Replacements in a minibinder against a bacterial CGGC domain-containing protein

The target is a CGGC domain-containing protein from bacteria: MHASEGLMDLENKQYVVIVQCHLSVQRCSGYFCEKAFCERSSAFEAYPKDRPLRVLMMSCGGCSGRAVQRKVAHLLGRLRKHEGIEADQVVVHLSSCMALDNHHSPPCPHLADIRTMLDRVGVDVREGTRFSPTAERRRAEGTYRPRRD

Starting binder: NNYINAEQLEELRDRILDRVERKLRESIPSPEEAERVFQYMRWMLNQQLGPDPDDPDELYHLDDVEEYVRMFAEMNGVDVEELLRIVREFFAEQ

Co-folded model of the target and the binder:
């Protein structure tokens, strides 16, 4: 029997949310996250290129997931009411700066709590946005090391 | 000159973290707890001062670095002027 992979079927998604680290947004515009989405590169490469797809960027709010839970839940209510978009048509991407072990830091220490809070909202969650080519190369070669050792 | 490159920024960040680590170990009796707090603060500072490894030519202005370090110190209850002194002395050495 041939099993279906339909749980995270991106073909039916209408709306993507990019969550940036609250600390990073103090200096980071989100340029590469938005560019990766528009180009369908990095964490977005499986999304369809030939139809419109909505995107909204927000910060995590700097807490253990309570702020982002409230903001995503508020967004889902707006989308249902004004667009007819249901929660299963939305994907939340936790940005690479908070979710991935990259060049200069490990993932956010609250990552598991954030995922738990978003699971309670009932929205699909993915980790990653733009992948640093340098960080990807180092991980592939087995030479990746966080700083300070 | 009031600009430093990514490698210099990493060195400055390490100086700040060395000072923070000493302060935490002096004030928190449990070595394990001091280490946990330090690793969280290290993660925070990396988000605020971490250079992009894919943009090695980016330069960082003293005024901006002071702003980021001030925010870090204020969020963590660390002496702002002590950390800003480290920043200013570092830039003067360059």
């Amino acid at each position: 029997m041939h099993a279906s992979e339909g749980l995270m079927d991106l073909e039916n998604k209408q709306y993507v949310v990019i969550v940036q680290c609250h600390l990073s947004v103090q200096r980071c515009s989100g340029y590469f996250c938005e560019k990766a989405f528009c180009e369908r590169s990095s964490a977005f490469e499986a999304y369809p290129k030939d139809r419109p797809l909505r995107v909204l960027m927000m910060s995590c709010g700097g807490c253990s997931g309570r702020a982002v839970q409230r903001k995503v839940a508020h967004l889902l209510g707006r989308l249902r009411k004004h667009e007819g978009i249901e929660a299963d048509q939305v994907v939340v991407h936790l940005s690479s700066c908070m979710a991935l072990d990259n060049h200069h830091s490990p993932p956010c220490p609250h990552l598991a709590d954030i995922r738990t809070m978003l699971d309670r909202v009932g929205v699909d969650v993915r980790e990653g946005t733009r992948f640093s080519p340098t960080a990807e190369r180092r991980r592939a070669e087995g030479t990746y090391r966080p700083r300070r050792d | 000159n009031n600009y430093i490159n990514a490698e210099q920024l990493e060195e400055l960040r390490d100086r700040i973290l060395d000072r923070v680590e000493r302060k935490l170990r002096e004030s928190i009796p449990s070595p394990e707890e001091a280490e946990r707090v330090f690793q969280y603060m290290r993660w925070m500072l990396n988000q605020q001062l971490g250079p992009d490894p894919d943009d090695p030519d980016e330069l960082y202005h003293l005024d901006d670095v002071e702003e980021y370090v001030r925010m870090f110190a204020e969020m963590n209850g660390v002496d702002v002027e002590e950390l800003l002194r480290i920043v200013r002395e570092f830039f003067a050495e360059q």

All structures and binding outcomes here are computed predictions, not measurements.

The first design makes Leu49Val in the binder loop after helix 2, where leucine only grazes target Arg27. Against the starting binder, the variant ties on predicted affinity. Valine grazes the same arginine, which suggests that neither hydrophobic side chain contributes much there. The starting binder remains the current lead.

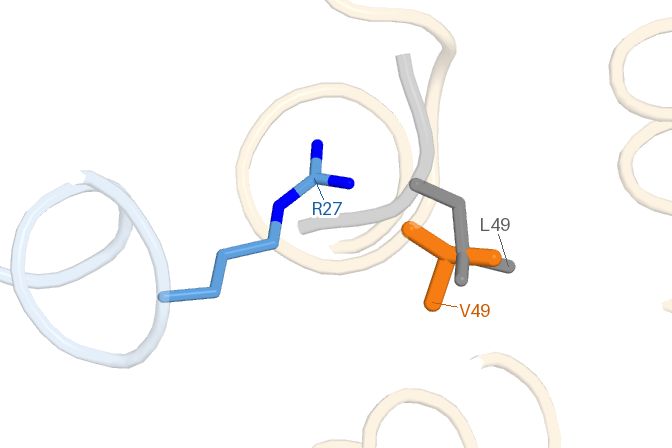
Leu49Val beside target Arg27, with the old side chain gray, the new one orange and target residues blue. The close-ups each come from a single predicted structure, whose polar contacts are dashed; the text follows the consensus of the predictions, so the two can differ.

Next comes Tyr40Glu/Tyr68Thr. Binder Tyr40, in helix 2, lies against target Pro109 and His110 and hydrogen-bonds to the histidine, while Tyr68, in helix 3, rests on target Arg27. With this pair, modelled binding drops. The binder cannot be placed reliably, so its new contacts are unknown. Removing both rings may cost packing surface, but neither replacement can be blamed individually. Both are set aside.

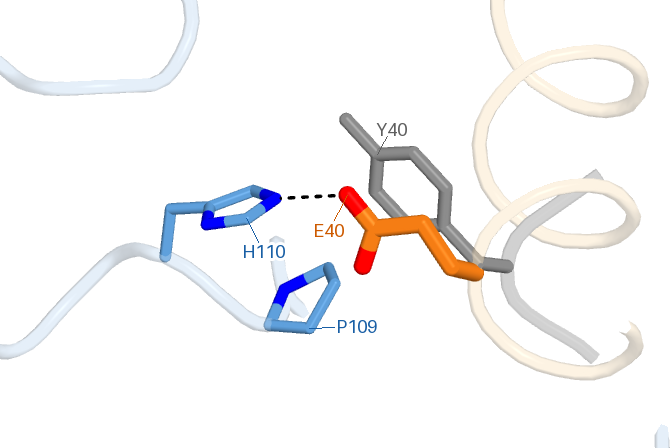
Tyr40Glu with target Pro109 and His110.

Gln48Leu changes a helix 2 residue that contacts target Leu23 and hydrogen-bonds through its backbone to target Arg27. With leucine in place, the binder is predicted to bind far better. Leu48 keeps those interactions and also meets target Gln26. A nonpolar side chain probably suits the surface around Leu23 better than an amide, which is costly to bury without a hydrogen-bond partner. This design becomes the current lead.

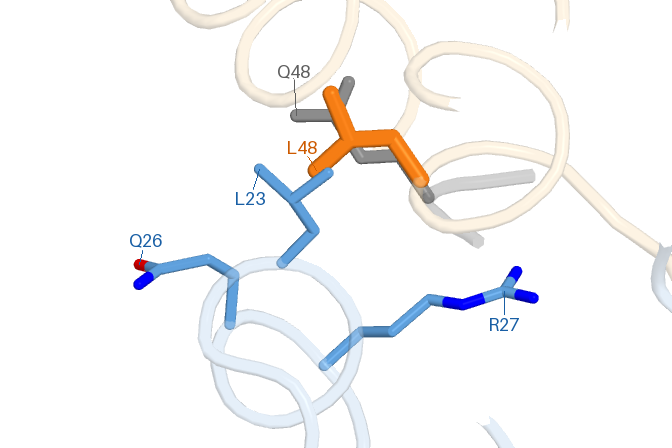
Gln48Leu with target Leu23, Gln26 and Arg27.

Trp43His/Gln47Glu also alters helix 2. Binder Trp43 nestles among target Cys21, Leu23 and Pro106 through Pro109, and bonds to the Pro106 backbone. Binder Gln47 touches target Cys21 and Leu23 and hydrogen-bonds to Ser24, Ser105 and, by its backbone, Arg27. The computed verdict is much worse binding. His43 retains only target Cys108 and Pro109, while Glu47 keeps Leu23 and the serines. The smaller ring and a partly buried charge could each be costly, and the pair is dropped.

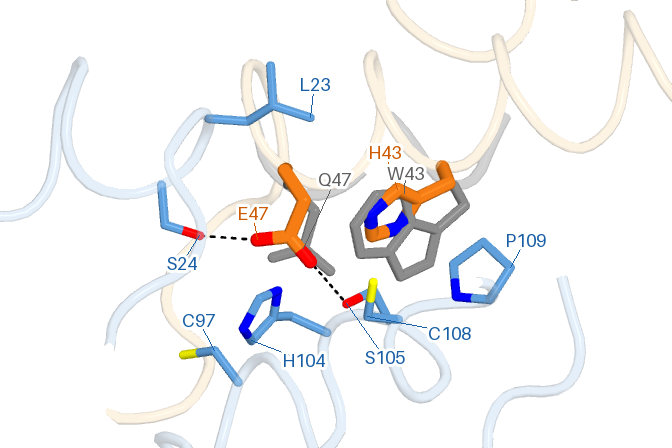
Trp43His/Gln47Glu with target Leu23, Ser24, Ser105, Cys108 and Pro109.

In the binder loop, Pro51Val/Asp55Glu replaces a proline that brushes target His104 and an aspartate with no lasting target contact. This pair is expected to improve binding. The Val51 backbone hydrogen-bonds to target His104, Glu55 leans on target Phe32, and binder Asp52 gains a salt bridge to target Arg130. Releasing the proline constraint or lengthening the acid may help seat the loop, though their effects cannot be separated. Both join Gln48Leu in the current lead.

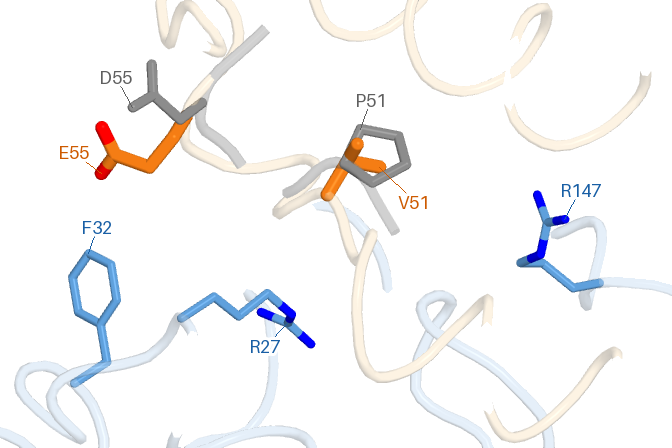
Pro51Val/Asp55Glu with target Arg27, Phe32 and Arg147.

Tyr68Leu exchanges the helix 3 ring that rests on target Arg27 for a branched aliphatic group. The replacement boosts predicted affinity. Leu68 still contacts that arginine, and binder Asp14 and Asp18, in helix 1, gain salt bridges to target Arg147. An aromatic ring thus seems unnecessary here. Leucine may let the helices settle more favorably, although the local contact does not explain the gain. Tyr68Leu is carried forward.

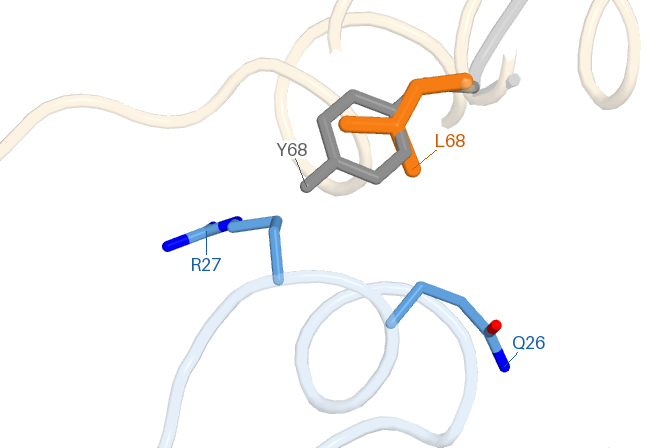
Tyr68Leu with target Gln26 and Arg27.

Gln47Lys puts a positive charge in helix 2, where glutamine touches target Leu23 and hydrogen-bonds to Ser24, Ser105 and Arg27. Against the current lead, predicted affinity is about level. Lys47 gives up target Ser24 but keeps the others, reaches Cys21 and bonds to the Cys97 backbone. Its long chain and terminal hydrogen-bond donor apparently stand in for glutamine. The current lead keeps Gln47.

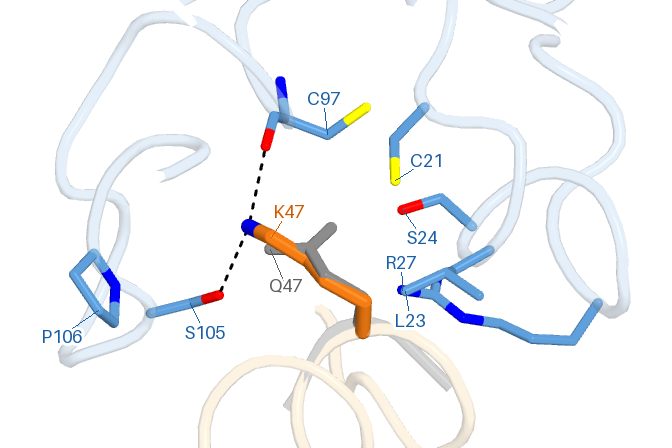
Gln47Lys with target Cys21, Leu23, Ser24, Arg27, Cys97 and Ser105.

Glu10Tyr/Gln39Asn changes residues in helices 1 and 2, neither in steady contact with the target in the current lead. Binding holds about steady in the model. Tyr10 settles against target Arg147, while Asn39 stays unengaged. Binder Asp18 and Glu21 lose salt bridges to target Arg147 and Arg148, respectively, so gains and losses may cancel. Neither replacement is kept.

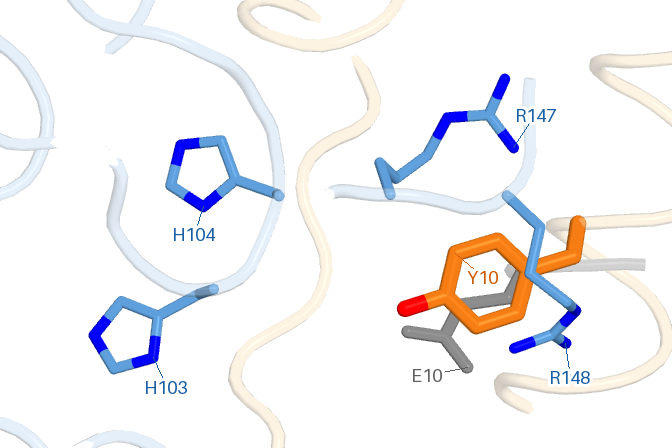
Glu10Tyr with target His103, His104, Arg147 and Arg148.

Arg42Thr/Trp43Leu replaces neighbors in helix 2. The arginine skims target Pro146 and Arg147, and the tryptophan covers target Cys21, Leu23, Cys108, Pro109 and His110. With both replaced, the binder is predicted to bind worse. Thr42 touches target Asp149, but Leu43 reaches only Pro109. The lost coverage of the broad indole ring is a likely cause, though this design does not isolate it. The current lead stands.

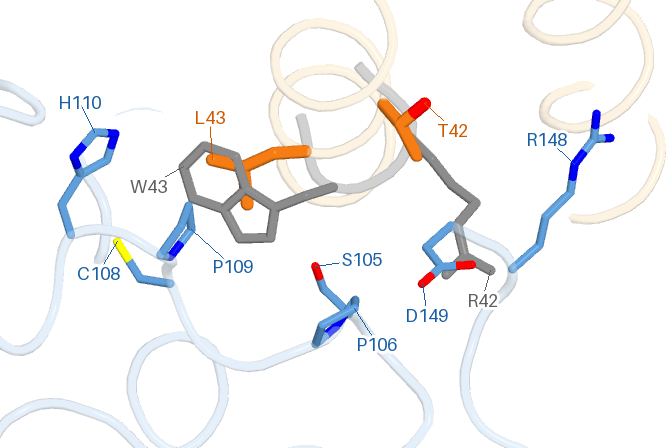
Arg42Thr/Trp43Leu with target Cys108, Pro109, His110, Arg148 and Asp149.

Gly50Gln adds a side chain to the binder loop, where glycine makes only glancing contact with target Arg27. The modelled verdict is little change in binding. Gln50 lightly brushes target Ser24, Cys28 and Cys97. There appears to be room for a larger residue, but glutamine finds no firm partner. Glycine is retained.

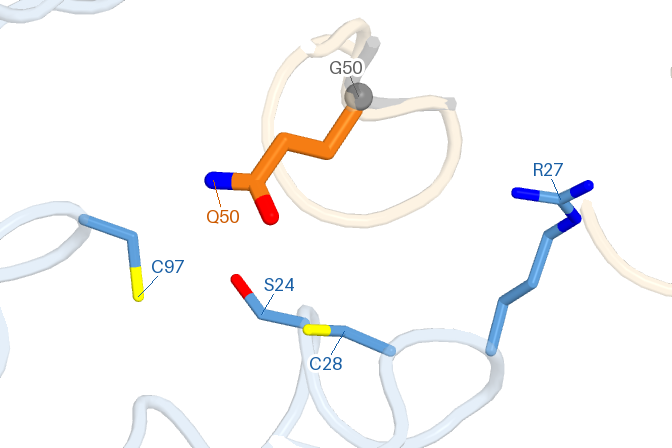
Gly50Gln with target Ser24, Arg27, Cys28 and Cys97.

Consider Asn2Lys, near the binder's amino terminus, where asparagine has no persistent target contact. It is expected to leave binding much as it is. Lysine makes no lasting contact either, and the interface is unchanged, as fits a position away from the target. It is not carried forward.

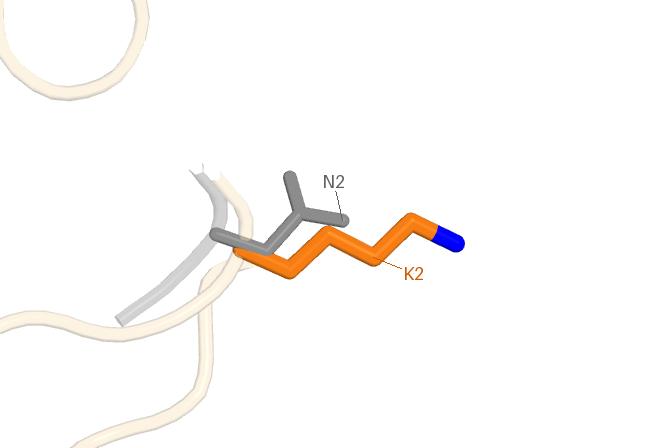
Asn2Lys, with no target residue near enough to be drawn.

Asp18Glu lengthens a helix 1 acid that forms salt bridges with target Arg147 and Arg148. The replacement largely spares predicted affinity. Yet Glu18 holds neither bridge, and binder Asp14 also lets go of target Arg147. These charge pairs near the end of the target chain probably add little, perhaps because water competes for them. The current lead keeps Asp18.

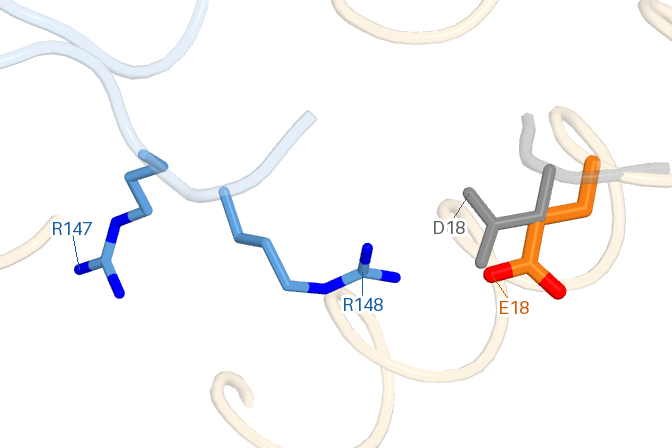
Asp18Glu with target Arg147 and Arg148.

Asp54Glu/Leu68Val combines a loop replacement with one in helix 3. Binder Asp54 pairs with the charge of target Arg130, hydrogen-bonds to Ser132 and Thr134, and lies against Pro133 and Thr134. Binder Leu68 meets target Arg27. This variant loses to the current lead on computed affinity. Glu54 keeps the hydrogen bonds but lacks the salt bridge and the packing against Thr134, while Val68 still touches Arg27. The longer acid may fit poorly, or valine may fill less space. Neither is adopted.

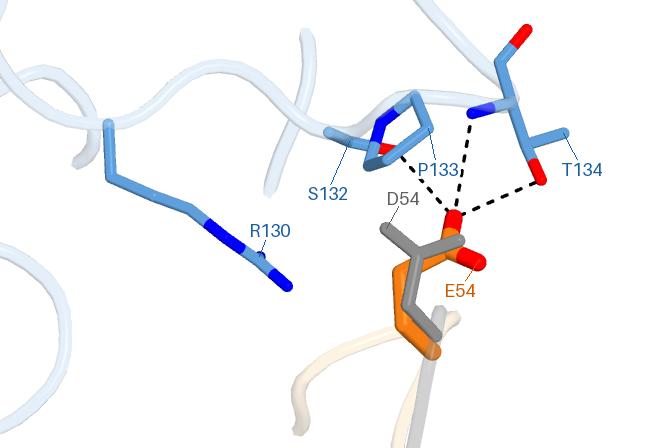
Asp54Glu with target Arg130, Ser132, Pro133 and Thr134.

Arg42Ile removes a helix 2 charge that sits at the fringe of target Pro146 and Arg147. Modelled binding stays about the same. Ile42 rests against target Arg148, and binder Gln47 loses its bond to target Ser24. Position 42 seems tolerant, which points toward Trp43Leu as the costly part of Arg42Thr/Trp43Leu. The current lead is unchanged.

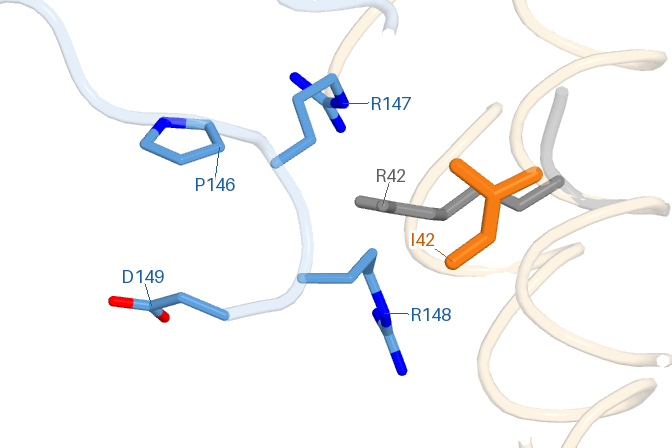
Arg42Ile with target Pro146, Arg147, Arg148 and Asp149.

Asp52Gln neutralizes a binder loop residue that forms a salt bridge with target Arg130. With glutamine there, the binder is predicted to bind about equally well. Gln52 hydrogen-bonds to the same arginine and adds contact with target Phe32, which may make up for the lost charge. Asp52 stays.

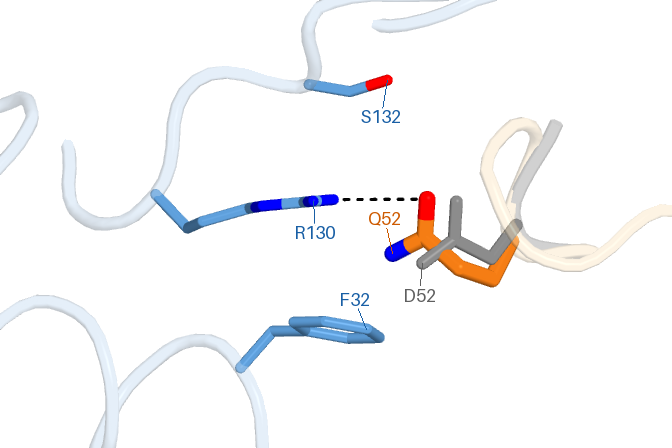
Asp52Gln with target Phe32, Arg130 and Ser132.

Trp43Met puts a flexible hydrophobic chain in place of the helix 2 ring that spans target Cys21, Leu23, Cys108, Pro109 and His110. The computed verdict is weaker binding. Of that patch, Met43 touches only Pro109. With no accompanying replacement, the loss traces to position 43, and it suggests that hydrophobicity without the breadth of tryptophan is not enough. Trp43 is retained.

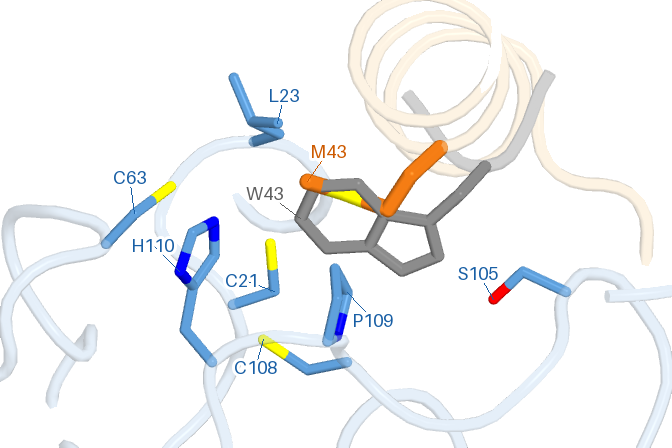
Trp43Met with target Cys21, Leu23, Cys108, Pro109 and His110.

The best design overall carries Gln48Leu/Pro51Val/Asp55Glu/Tyr68Leu and is predicted to bind far better than the starting binder.

Final sequence: NNYINAEQLEELRDRILDRVERKLRESIPSPEEAERVFQYMRWMLNQLLGVDPDEPDELYHLDDVEELVRMFAEMNGVDVEELLRIVREFFAEQ

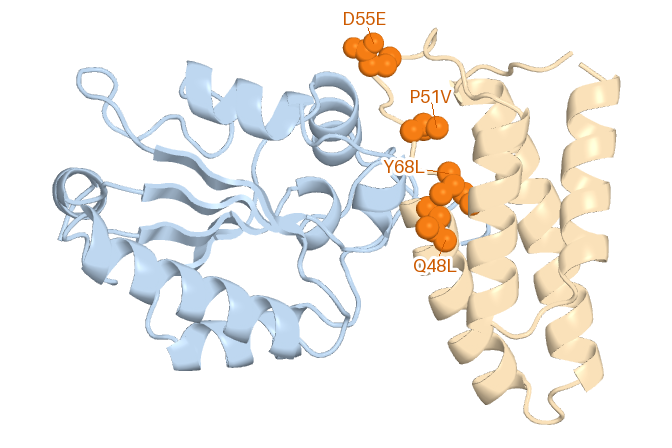
The final complex, with the target pale blue, the binder pale orange and side chains that differ from the start as orange spheres.

The predictions favor a binder whose helix 2 covers the hydrophobic surface around target Leu23 and Pro109. That means leucine rather than glutamine at binder position 48, and tryptophan at 43, where every smaller residue tried loses contacts and comes with weaker predicted binding. Binder Met44 and Met75 also meet target Leu23, and Tyr40 covers target Pro109 and His110, though none is tested alone. Binder position 47 accepts glutamine or lysine, both long hydrogen-bond donors that reach target Ser105.

Around that core, the predictions favor leucine over tyrosine at binder position 68, against target Arg27. They also favor a binder loop carrying Val51 and Glu55 together, with Asp54 kept beside target Arg130 and Thr134. Binder positions 2, 10, 18, 39, 42, 50 and 52 tolerate the replacements tried, and the salt bridges to target Arg147 look dispensable. The changes to avoid are shrinking Trp43 and the pairs Tyr40Glu/Tyr68Thr, Trp43His/Gln47Glu and Asp54Glu/Leu68Val, although the share of each replacement within those pairs is unresolved.